A histidine on the helical face of the target, a Nitrosopumilus output domain-containing protein from Thermoproteus, marked the spot where a nanobody's CDR2 loop met the site. Variants of that nanobody were ranked in a series of trials, each against the best design so far. All structures and binding outcomes here were predicted by computer from a model's assessment of the interface, and none was measured.

Target sequence: MMAVAKTHIGEVKMSRGKLLEFYSSLENSYRTVLDVRLARTYGKRFEEIVLEAPDNIYEALSRALGRHNADVFMIMYARWLQRKAVS

Starting nanobody: EVQLLESGGGEVQPGGSLRLSCAASGFTVRDHFMSWYRQAPGKQREWVSIINKRGGTYYAESVKGRFTISRDNAKNTLYLQMSSLRAEDTAVYYCARIDLLLRNKKYLLAWYWGQGTLVTVKP

Backbone model:
């Protein structure tokens, strides 16, 4: 029996509209905590960062949450994008 | 080459428990995001749980408090401890490695999927 993993690769598009839509779909309490941390560590809330320069959001999240939790955010966003594309 | 082999599936009565295993080779489990997904007949594959590189764990709402993701770095193996099983937990369960990559200023996500192990919760 072959145990070789099946691979799938996809681009995570850093779209302003999609990032904002994803963010709005998250629990209110999580958004509130994240915006407080972003304001303290990056000087701006999530929406402001995304509207100005969506490609900067990963670095901002890394500062606010640490690299590992920023990676989790990105993985959840990428997964959400895939569901939107299929449906 | 990345290899993932799930095991531990089987038939179980409602309220029962099972532990799934995912033996990994070709990479070190600790260095990657590892997750479990499941797919019930006729449904889309759905995320169940993820463990990050530092050991932080996250769960789908439908399984919180009943399932526990863990890893054994010495055995290079990922686990899913399932308890209080219900009929709706019947599915093929997949182990996955997930990489977030930055290539040429683009973010890419790569999934590496195992072949799955069947869990059947008897009505």
């Amino acid at each position: 029996m072959m145990a070789v993993a099946k691979t799938h690769i996809g681009e995570v598009k850093m779209s302003r509209g999609k990032l904002l839509e994803f963010y709005s779909s998250l629990e209110n309490s999580y958004r509130t905590v994240l915006d407080v941390r972003l304001a303290r560590t990056y000087g701006k809330r999530f929406e402001e960062i995304v509207l100005e320069a969506p490609d900067n959001i990963y670095e901002a999240l890394s500062r606010a949450l640490g690299r590992h939790n920023a990676d989790v955010f990105m993985i959840m966003y990428a997964r959400w994008l895939q569901r939107k594309a299929v449906s | 080459e990345v290899q993932l082999l799930e095991s531990g599936g089987g038939e179980v009565q409602p309220g029962g428990s099972l532990r799934l295993s995912c033996a990994a080779s070709g990479f070190t489990v600790r260095d990657h995001f590892m997750s479990w997904y499941r797919q019930a007949p006729g449904k889309q594959r759905e995320w169940v749980s993820i463990i990050n590189k530092r050991g932080g764990t996250y769960y789908a709402e439908s399984v919180k408090g009943r399932f526990t993701i863990s890893r054994d770095n010495a055995k290079n193996t990922l686990y899913l401890q399932m308890s209080s099983l219900r009929a709706e937990d019947t599915a093929v369960y997949y182990c996955a490695r997930i990489d977030l990559l930055l290539r040429n200023k683009k973010y890419l996500l790569a999934w590496y999927w195992g072949q799955g192990t069947l869990v059947t919760v008897k009505p």

Residues are numbered sequentially along each chain, without an antibody numbering scheme. In the starting complex, binder Y107, L109, W111 and W113 formed backbone hydrogen bonds with target V12, G10, H8 and K6, respectively, pairing like neighbouring strands of a sheet. Binder V2 and L4 made similar bonds to target A5 and A3. On the helical face, binder F33, W47, Y58 and L100 covered a patch that included target D71, V72, M74, I75 and M76, while binder K53 and R54 lay against the histidine, H68.

Trial 1 made the CDR2 replacement N52D, which was predicted to strengthen binding greatly. The asparagine had only grazed target H68, N69 and V72, whereas the aspartate hydrogen-bonded to H68 and rested against both H68 and V72. A carboxylate is a good acceptor for a histidine ring NH, which may have outweighed the loss of other contacts, including a hydrogen bond from binder Y58 to target N69. N52D was carried forward.

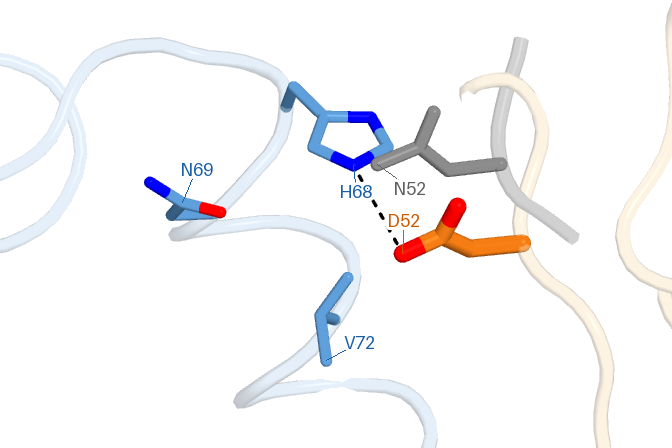
N52D beside target H68, N69 and V72, with the old side chain in gray, the new one in orange and target residues in blue. In every panel, a dashed line is a polar contact in that particular model; the text counts only contacts that most of the models share.

Trial 2, A110I in CDR3, left the modelled interaction about as strong as before. Isoleucine settled against target I9, which alanine had only brushed, but binder Y112 lost touch with target T7. The added bulk brought no evident net benefit, and alanine stayed.

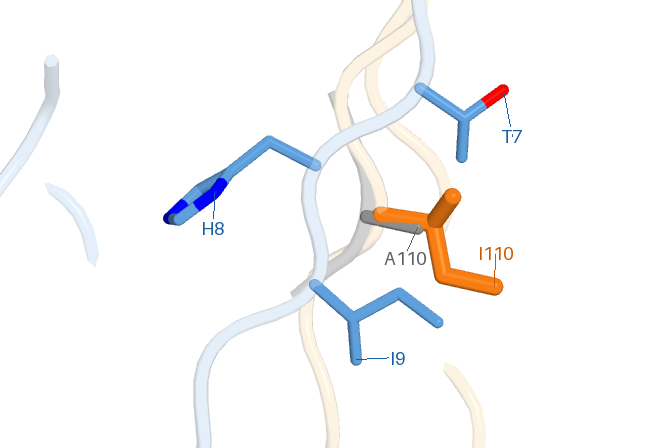
A110I with target T7, H8 and I9.

In trial 3, Y112F made no real difference to predicted binding. Either ring at this CDR3 position lay against target T7, suggesting that the tyrosine hydroxyl contributed little. The replacement was not kept.

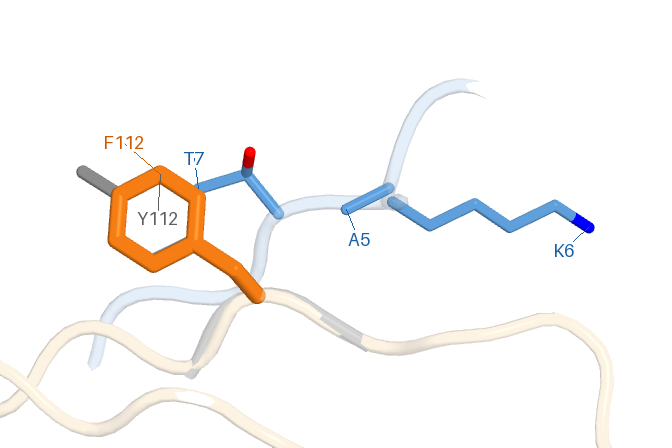
Y112F next to target A5, K6 and T7.

Trial 4 introduced R54D in CDR2 and was predicted to destabilize the complex severely. Both side chains touched target H68, so the contacts did not explain the drop. Aspartate is much shorter than arginine and put a second negative charge near binder D52, and either feature could have been costly. Arginine was retained.

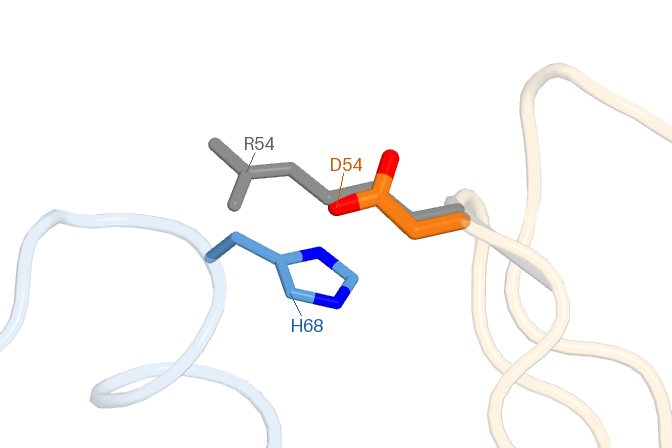
R54D with target H68.

Trial 5 combined L102Y+W111Y in CDR3, and the design was more likely to bind, by the model. Neither residue at position 102 had a steady target contact in this comparison. Y111 preserved the backbone bond to target H8, gave up tryptophan's packing against that residue, and added a hydrogen bond to target Q82. A tyrosine hydroxyl suits a glutamine amide, but neither replacement was tested alone, so the credit could not be assigned. Both entered the best design so far.

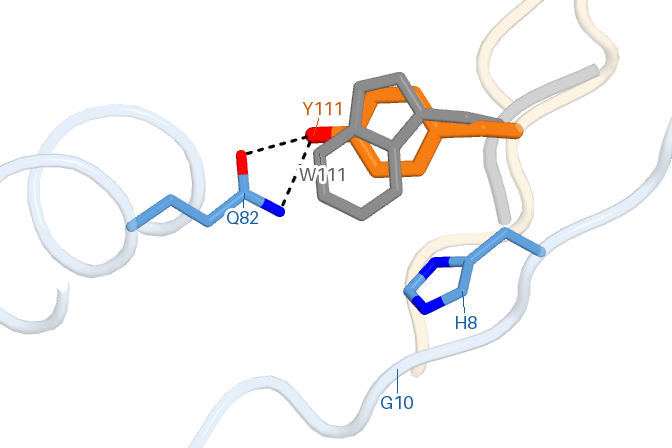
W111Y among target H8, G10 and Q82.

With L100W in trial 6, the modelled interaction got much weaker. This CDR3 leucine had fitted against target Y58, D71 and M74. Tryptophan met M74 and I75 in a shifted pose, and the binder's N-terminus lost contacts, including the backbone bond from its V2 to target A5. The indole was probably too large to fit without displacing the binder, and it was dropped.

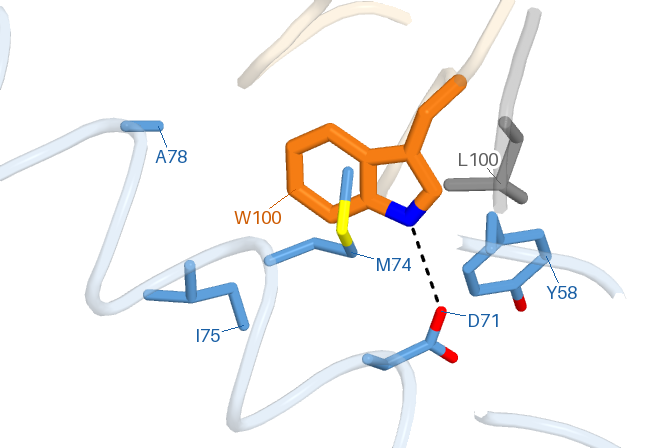
L100W with target Y58, D71, M74, I75 and A78, the old binder laid onto the new pose.

Trial 7, R54N, was predicted to weaken binding. Asparagine touched target H68 just as arginine had, leaving no clear cause in the contacts. Since this neutral residue is about as short as aspartate, negative charge alone seemed unlikely to account for both results, and length may have mattered. R54 stayed.

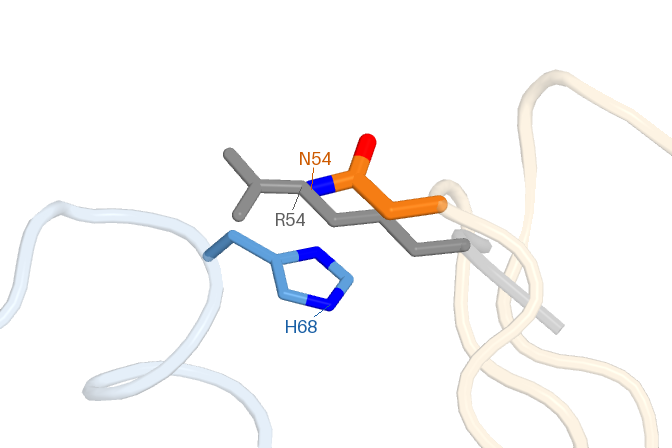
R54N beside target H68.

In trial 8, D52L made the design less likely to bind, by the model. Leucine kept the contact with target V72 but lost both the hydrogen bond and the packing with H68. Binder Q44, W47 and Y58 also came away from target V86, M76 and V72, respectively. A hydrocarbon side chain cannot accept a hydrogen bond, so the result supported a polar role for D52, which was retained.

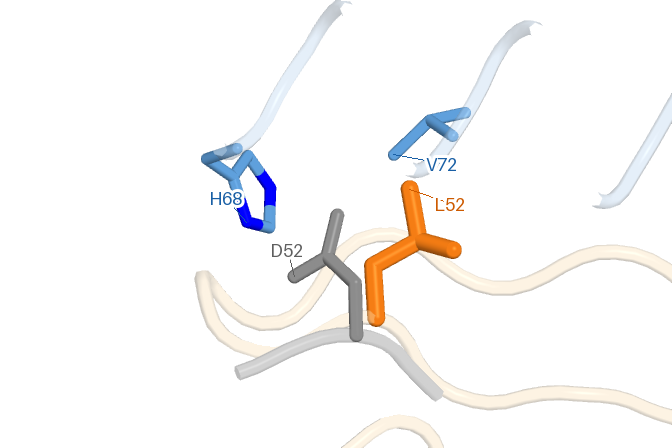
D52L with target H68 and V72.

Trial 9 tested Y58H in the binder's CDR2, and the complex was predicted to be far less stable. The tyrosine had lain across target V72 and M76. The model could not place the variant reliably, so its contacts were unknown, although a smaller, more polar ring might cover that hydrophobic pair poorly. The replacement was set aside.

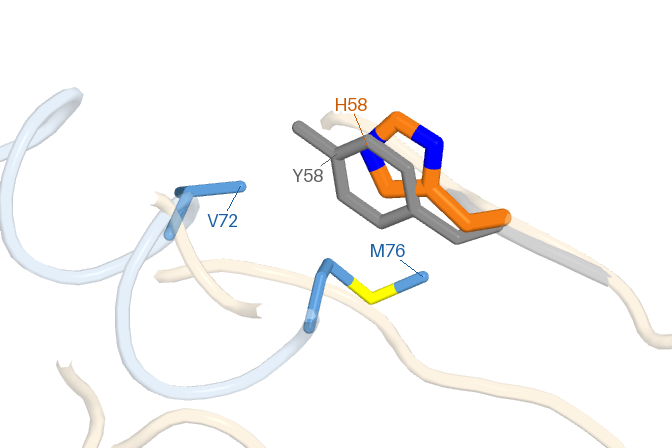
Binder Y58H with target V72 and M76, the variant laid onto the earlier design's pose.

Trial 10, L100T, was predicted to stabilize the complex. Threonine gave up leucine's contacts with target Y58 and M74, hydrogen-bonded to D71 and touched I75. Its small side chain offers a hydroxyl to the carboxylate and a methyl to the hydrophobic neighbour, a plausible match for a spot where tryptophan had fared badly. Elsewhere, binder F33 and K53 gained contact with target H68, and target Q82 exchanged its hydrogen bond with binder Y111 for one with the backbone of binder R45. This became the best design so far.

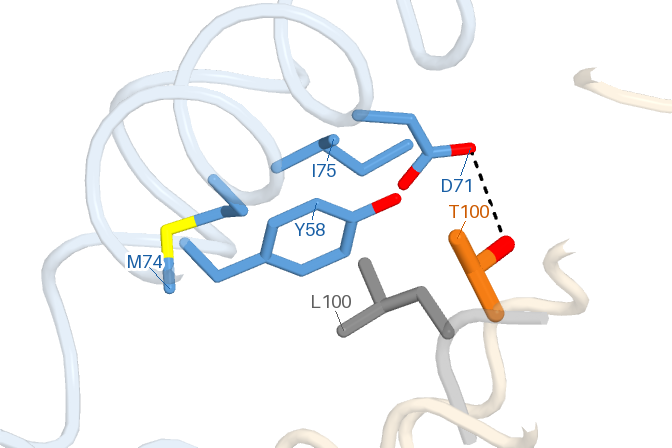
L100T among target Y58, D71, M74 and I75.

After Y111H in trial 11, the design was about as likely to bind as before, by the model. In this background tyrosine's only steady contact was its backbone bond to target H8, and histidine made the same bond. A main-chain contact can survive a change of ring, which probably explained the tolerance. Y111 remained.

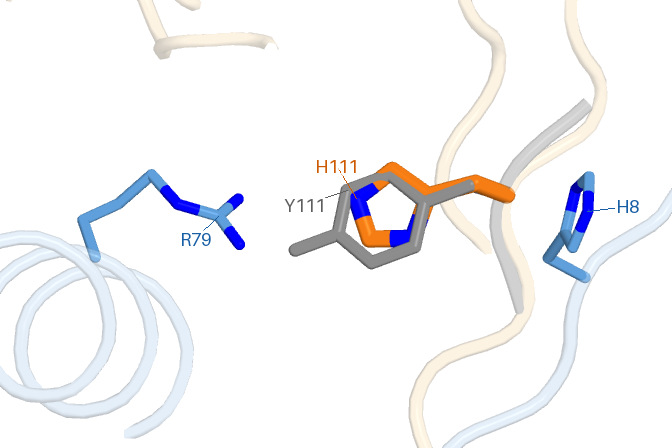
Y111H near target H8 and R79.

Trial 12 placed K106S in CDR3, with no appreciable effect on predicted binding. Serine hydrogen-bonded to target E11, which lysine had simply leaned against, while binder K105 lost its salt bridge to target E59. The gain and loss may have cancelled, and lysine was kept.

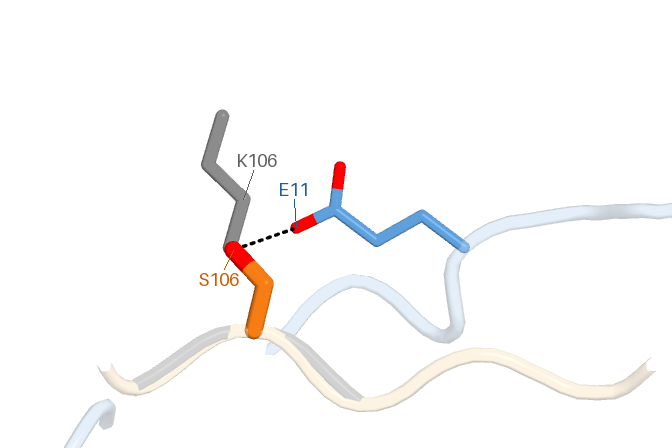
K106S beside target E11.

Trial 13, A110L, was predicted neither to stabilize nor to destabilize the complex. Alanine already contacted target I9 in this background, and leucine did likewise. Binder Y112 gained a contact with target A5, but the bond between binder R45 and target Q82 disappeared. Leucine was not adopted.

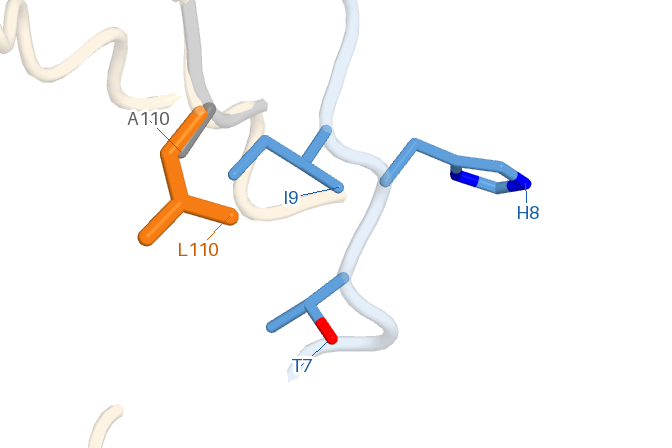
A110L alongside target T7, H8 and I9.

With L108Q in trial 14, the modelled interaction held steady. Glutamine extended this CDR3 position's contacts from target E11 alone to I9, G10 and E11, and binder L109 reached target I75. Touching more residues did not translate into a better prediction, so L108 stayed.

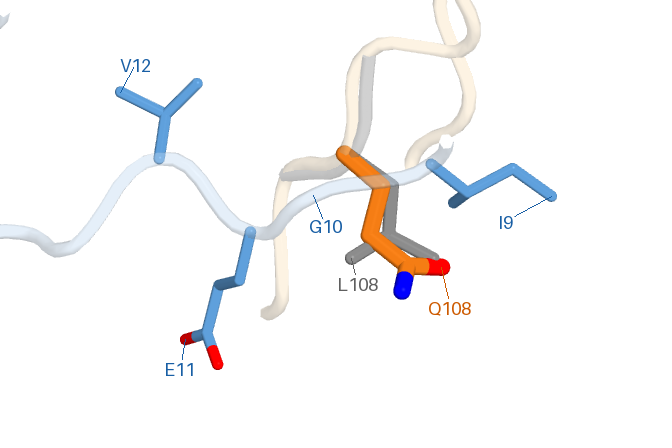
L108Q along target I9, G10, E11 and V12.

Trial 15 repeated A110I on the updated design, and predicted binding was again essentially unchanged. Isoleucine met target I9 as alanine had, binder L108 also reached I9, and binder Y112 once more lost target T7. Position 110 appeared indifferent to extra aliphatic bulk and remained alanine.

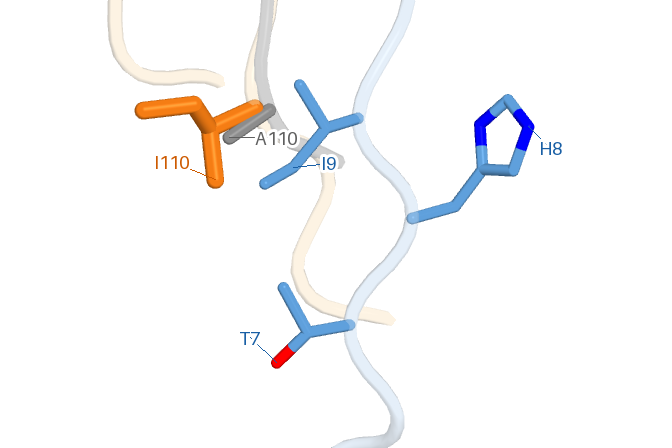
A110I beside target T7, H8 and I9.

In trial 16, R54Q left the predicted stability of the complex about the same. Glutamine maintained the contact with target H68, and binder I98 gained one with target I75. Because glutamine is neutral and one methylene longer than asparagine, the result suggested that reach mattered more here than positive charge. It was not carried forward.

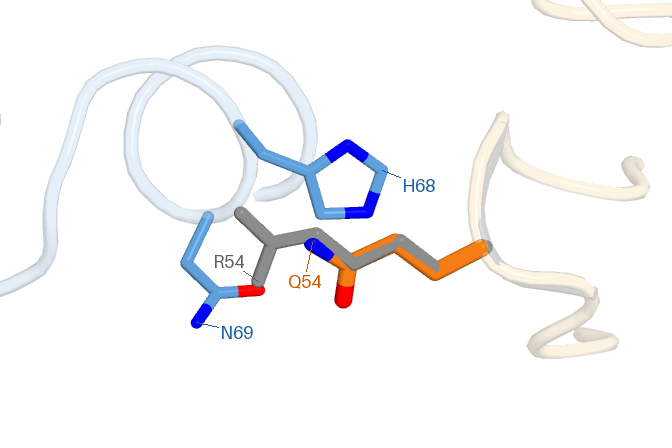
R54Q near target H68 and N69.

Trial 17 paired L109W+Y112V in CDR3 and was predicted to weaken binding sharply. W109 kept leucine's backbone bond to target G10 and its contact with V12, and also reached I75 and A78. V112 still touched target T7. Despite some gains elsewhere in CDR3, binder V2 lost its backbone bond to target A5, and binder Q3 left target A3 and V4, the same losses seen with L100W. Either the bulkier 109 or the smaller 112 could have disturbed this N-terminal pairing, and neither was kept.

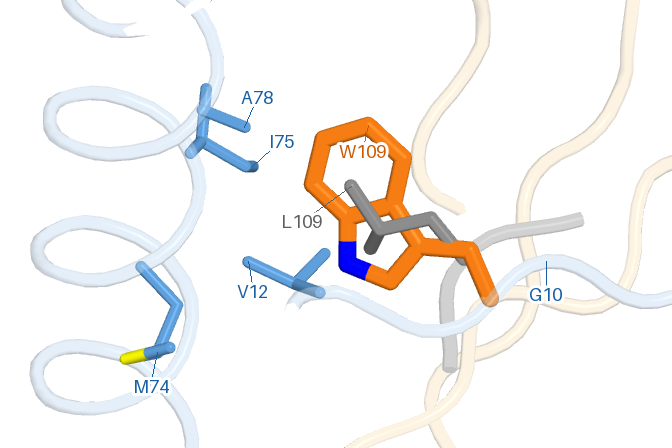
L109W among target G10, V12, M74, I75 and A78.

Trial 18, R54K, gave a modelled interaction of similar strength. Lysine lay against target H68 as arginine had, consistent with a position that accepted several long, flexible polar side chains. The best design so far was unchanged.

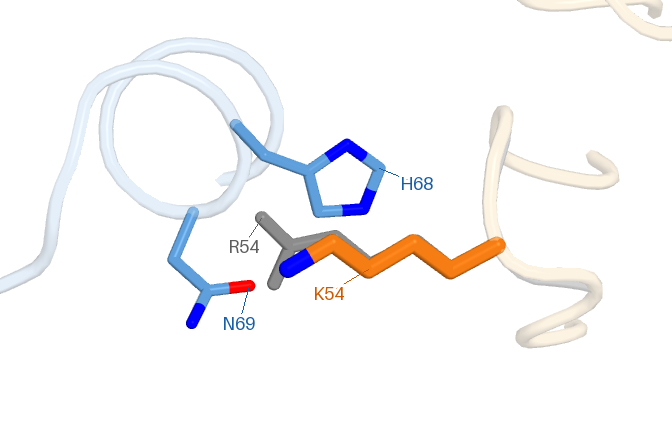
R54K with target H68 and N69.

In trial 19, R54G+L101R was predicted to destabilize the complex. Glycine, lacking a side chain, retained only a glancing contact with target H68, while neither leucine nor arginine at CDR3 position 101 engaged the target steadily. Lost reach at 54 would fit the other variants there, but an effect of L101R could not be excluded. The pair was discarded.

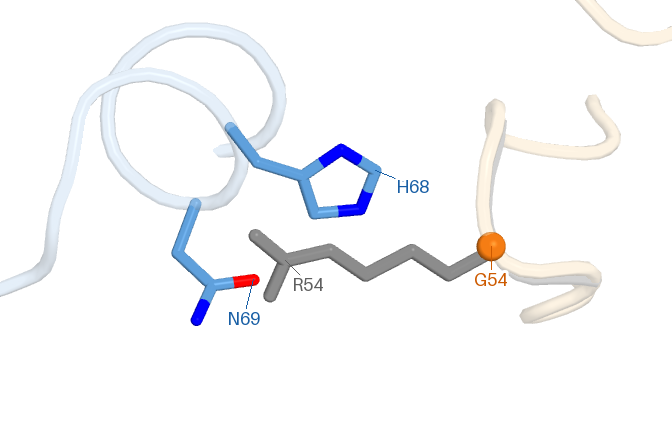
R54G near target H68 and N69.

The best design overall came from trial 10 and carried N52D+L100T+L102Y+W111Y. By the model, it was far more likely to bind than the starting nanobody, and its interface was predicted with confidence. In this complex binder Y102 did reach the target, touching Y58 and hydrogen-bonding to E59, although its separate contribution remained unknown.

Final nanobody: EVQLLESGGGEVQPGGSLRLSCAASGFTVRDHFMSWYRQAPGKQREWVSIIDKRGGTYYAESVKGRFTISRDNAKNTLYLQMSSLRAEDTAVYYCARIDTLYRNKKYLLAYYWGQGTLVTVKP

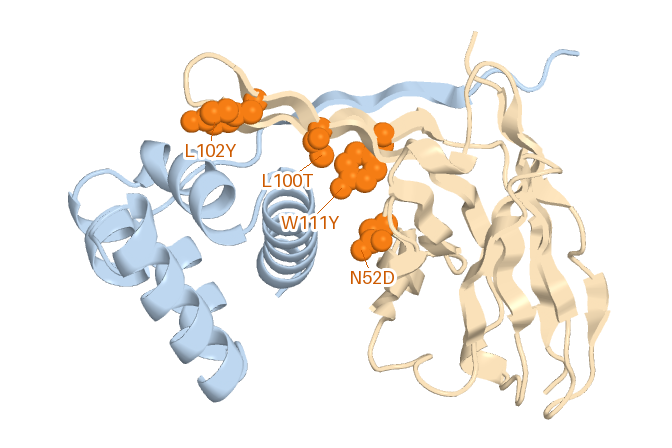
The whole final complex, with the target in pale blue, the binder in pale orange and the side chains that differ from the start as orange spheres.

The predictions favored a binder that held both the target's N-terminal strand and its helical face. Backbone bonds from binder positions 2, 4, 107, 109, 111 and 113 carried the strand pairing, and the single replacements tried at 106, 108, 110, 111 and 112 made little difference. On the helices, side-chain identity mattered more. The model preferred aspartate at binder 52 as an acceptor for target H68, a long polar residue at binder 54 (arginine, lysine or glutamine), tyrosine at binder 58 over target V72 and M76, and a small hydroxyl-bearing threonine at binder 100 beside target D71. Binder F33, W47 and Y107 supplied aromatic contacts but were never varied.

The predictions argued against leucine at binder 52, short side chains at 54 (especially aspartate), histidine at 58, tryptophan at 100 and the combination L109W+Y112V. Those last two made new hydrophobic contacts while the binder's N-terminus lost part of its hold, so added bulk was best avoided wherever it came at the expense of the strand pairing.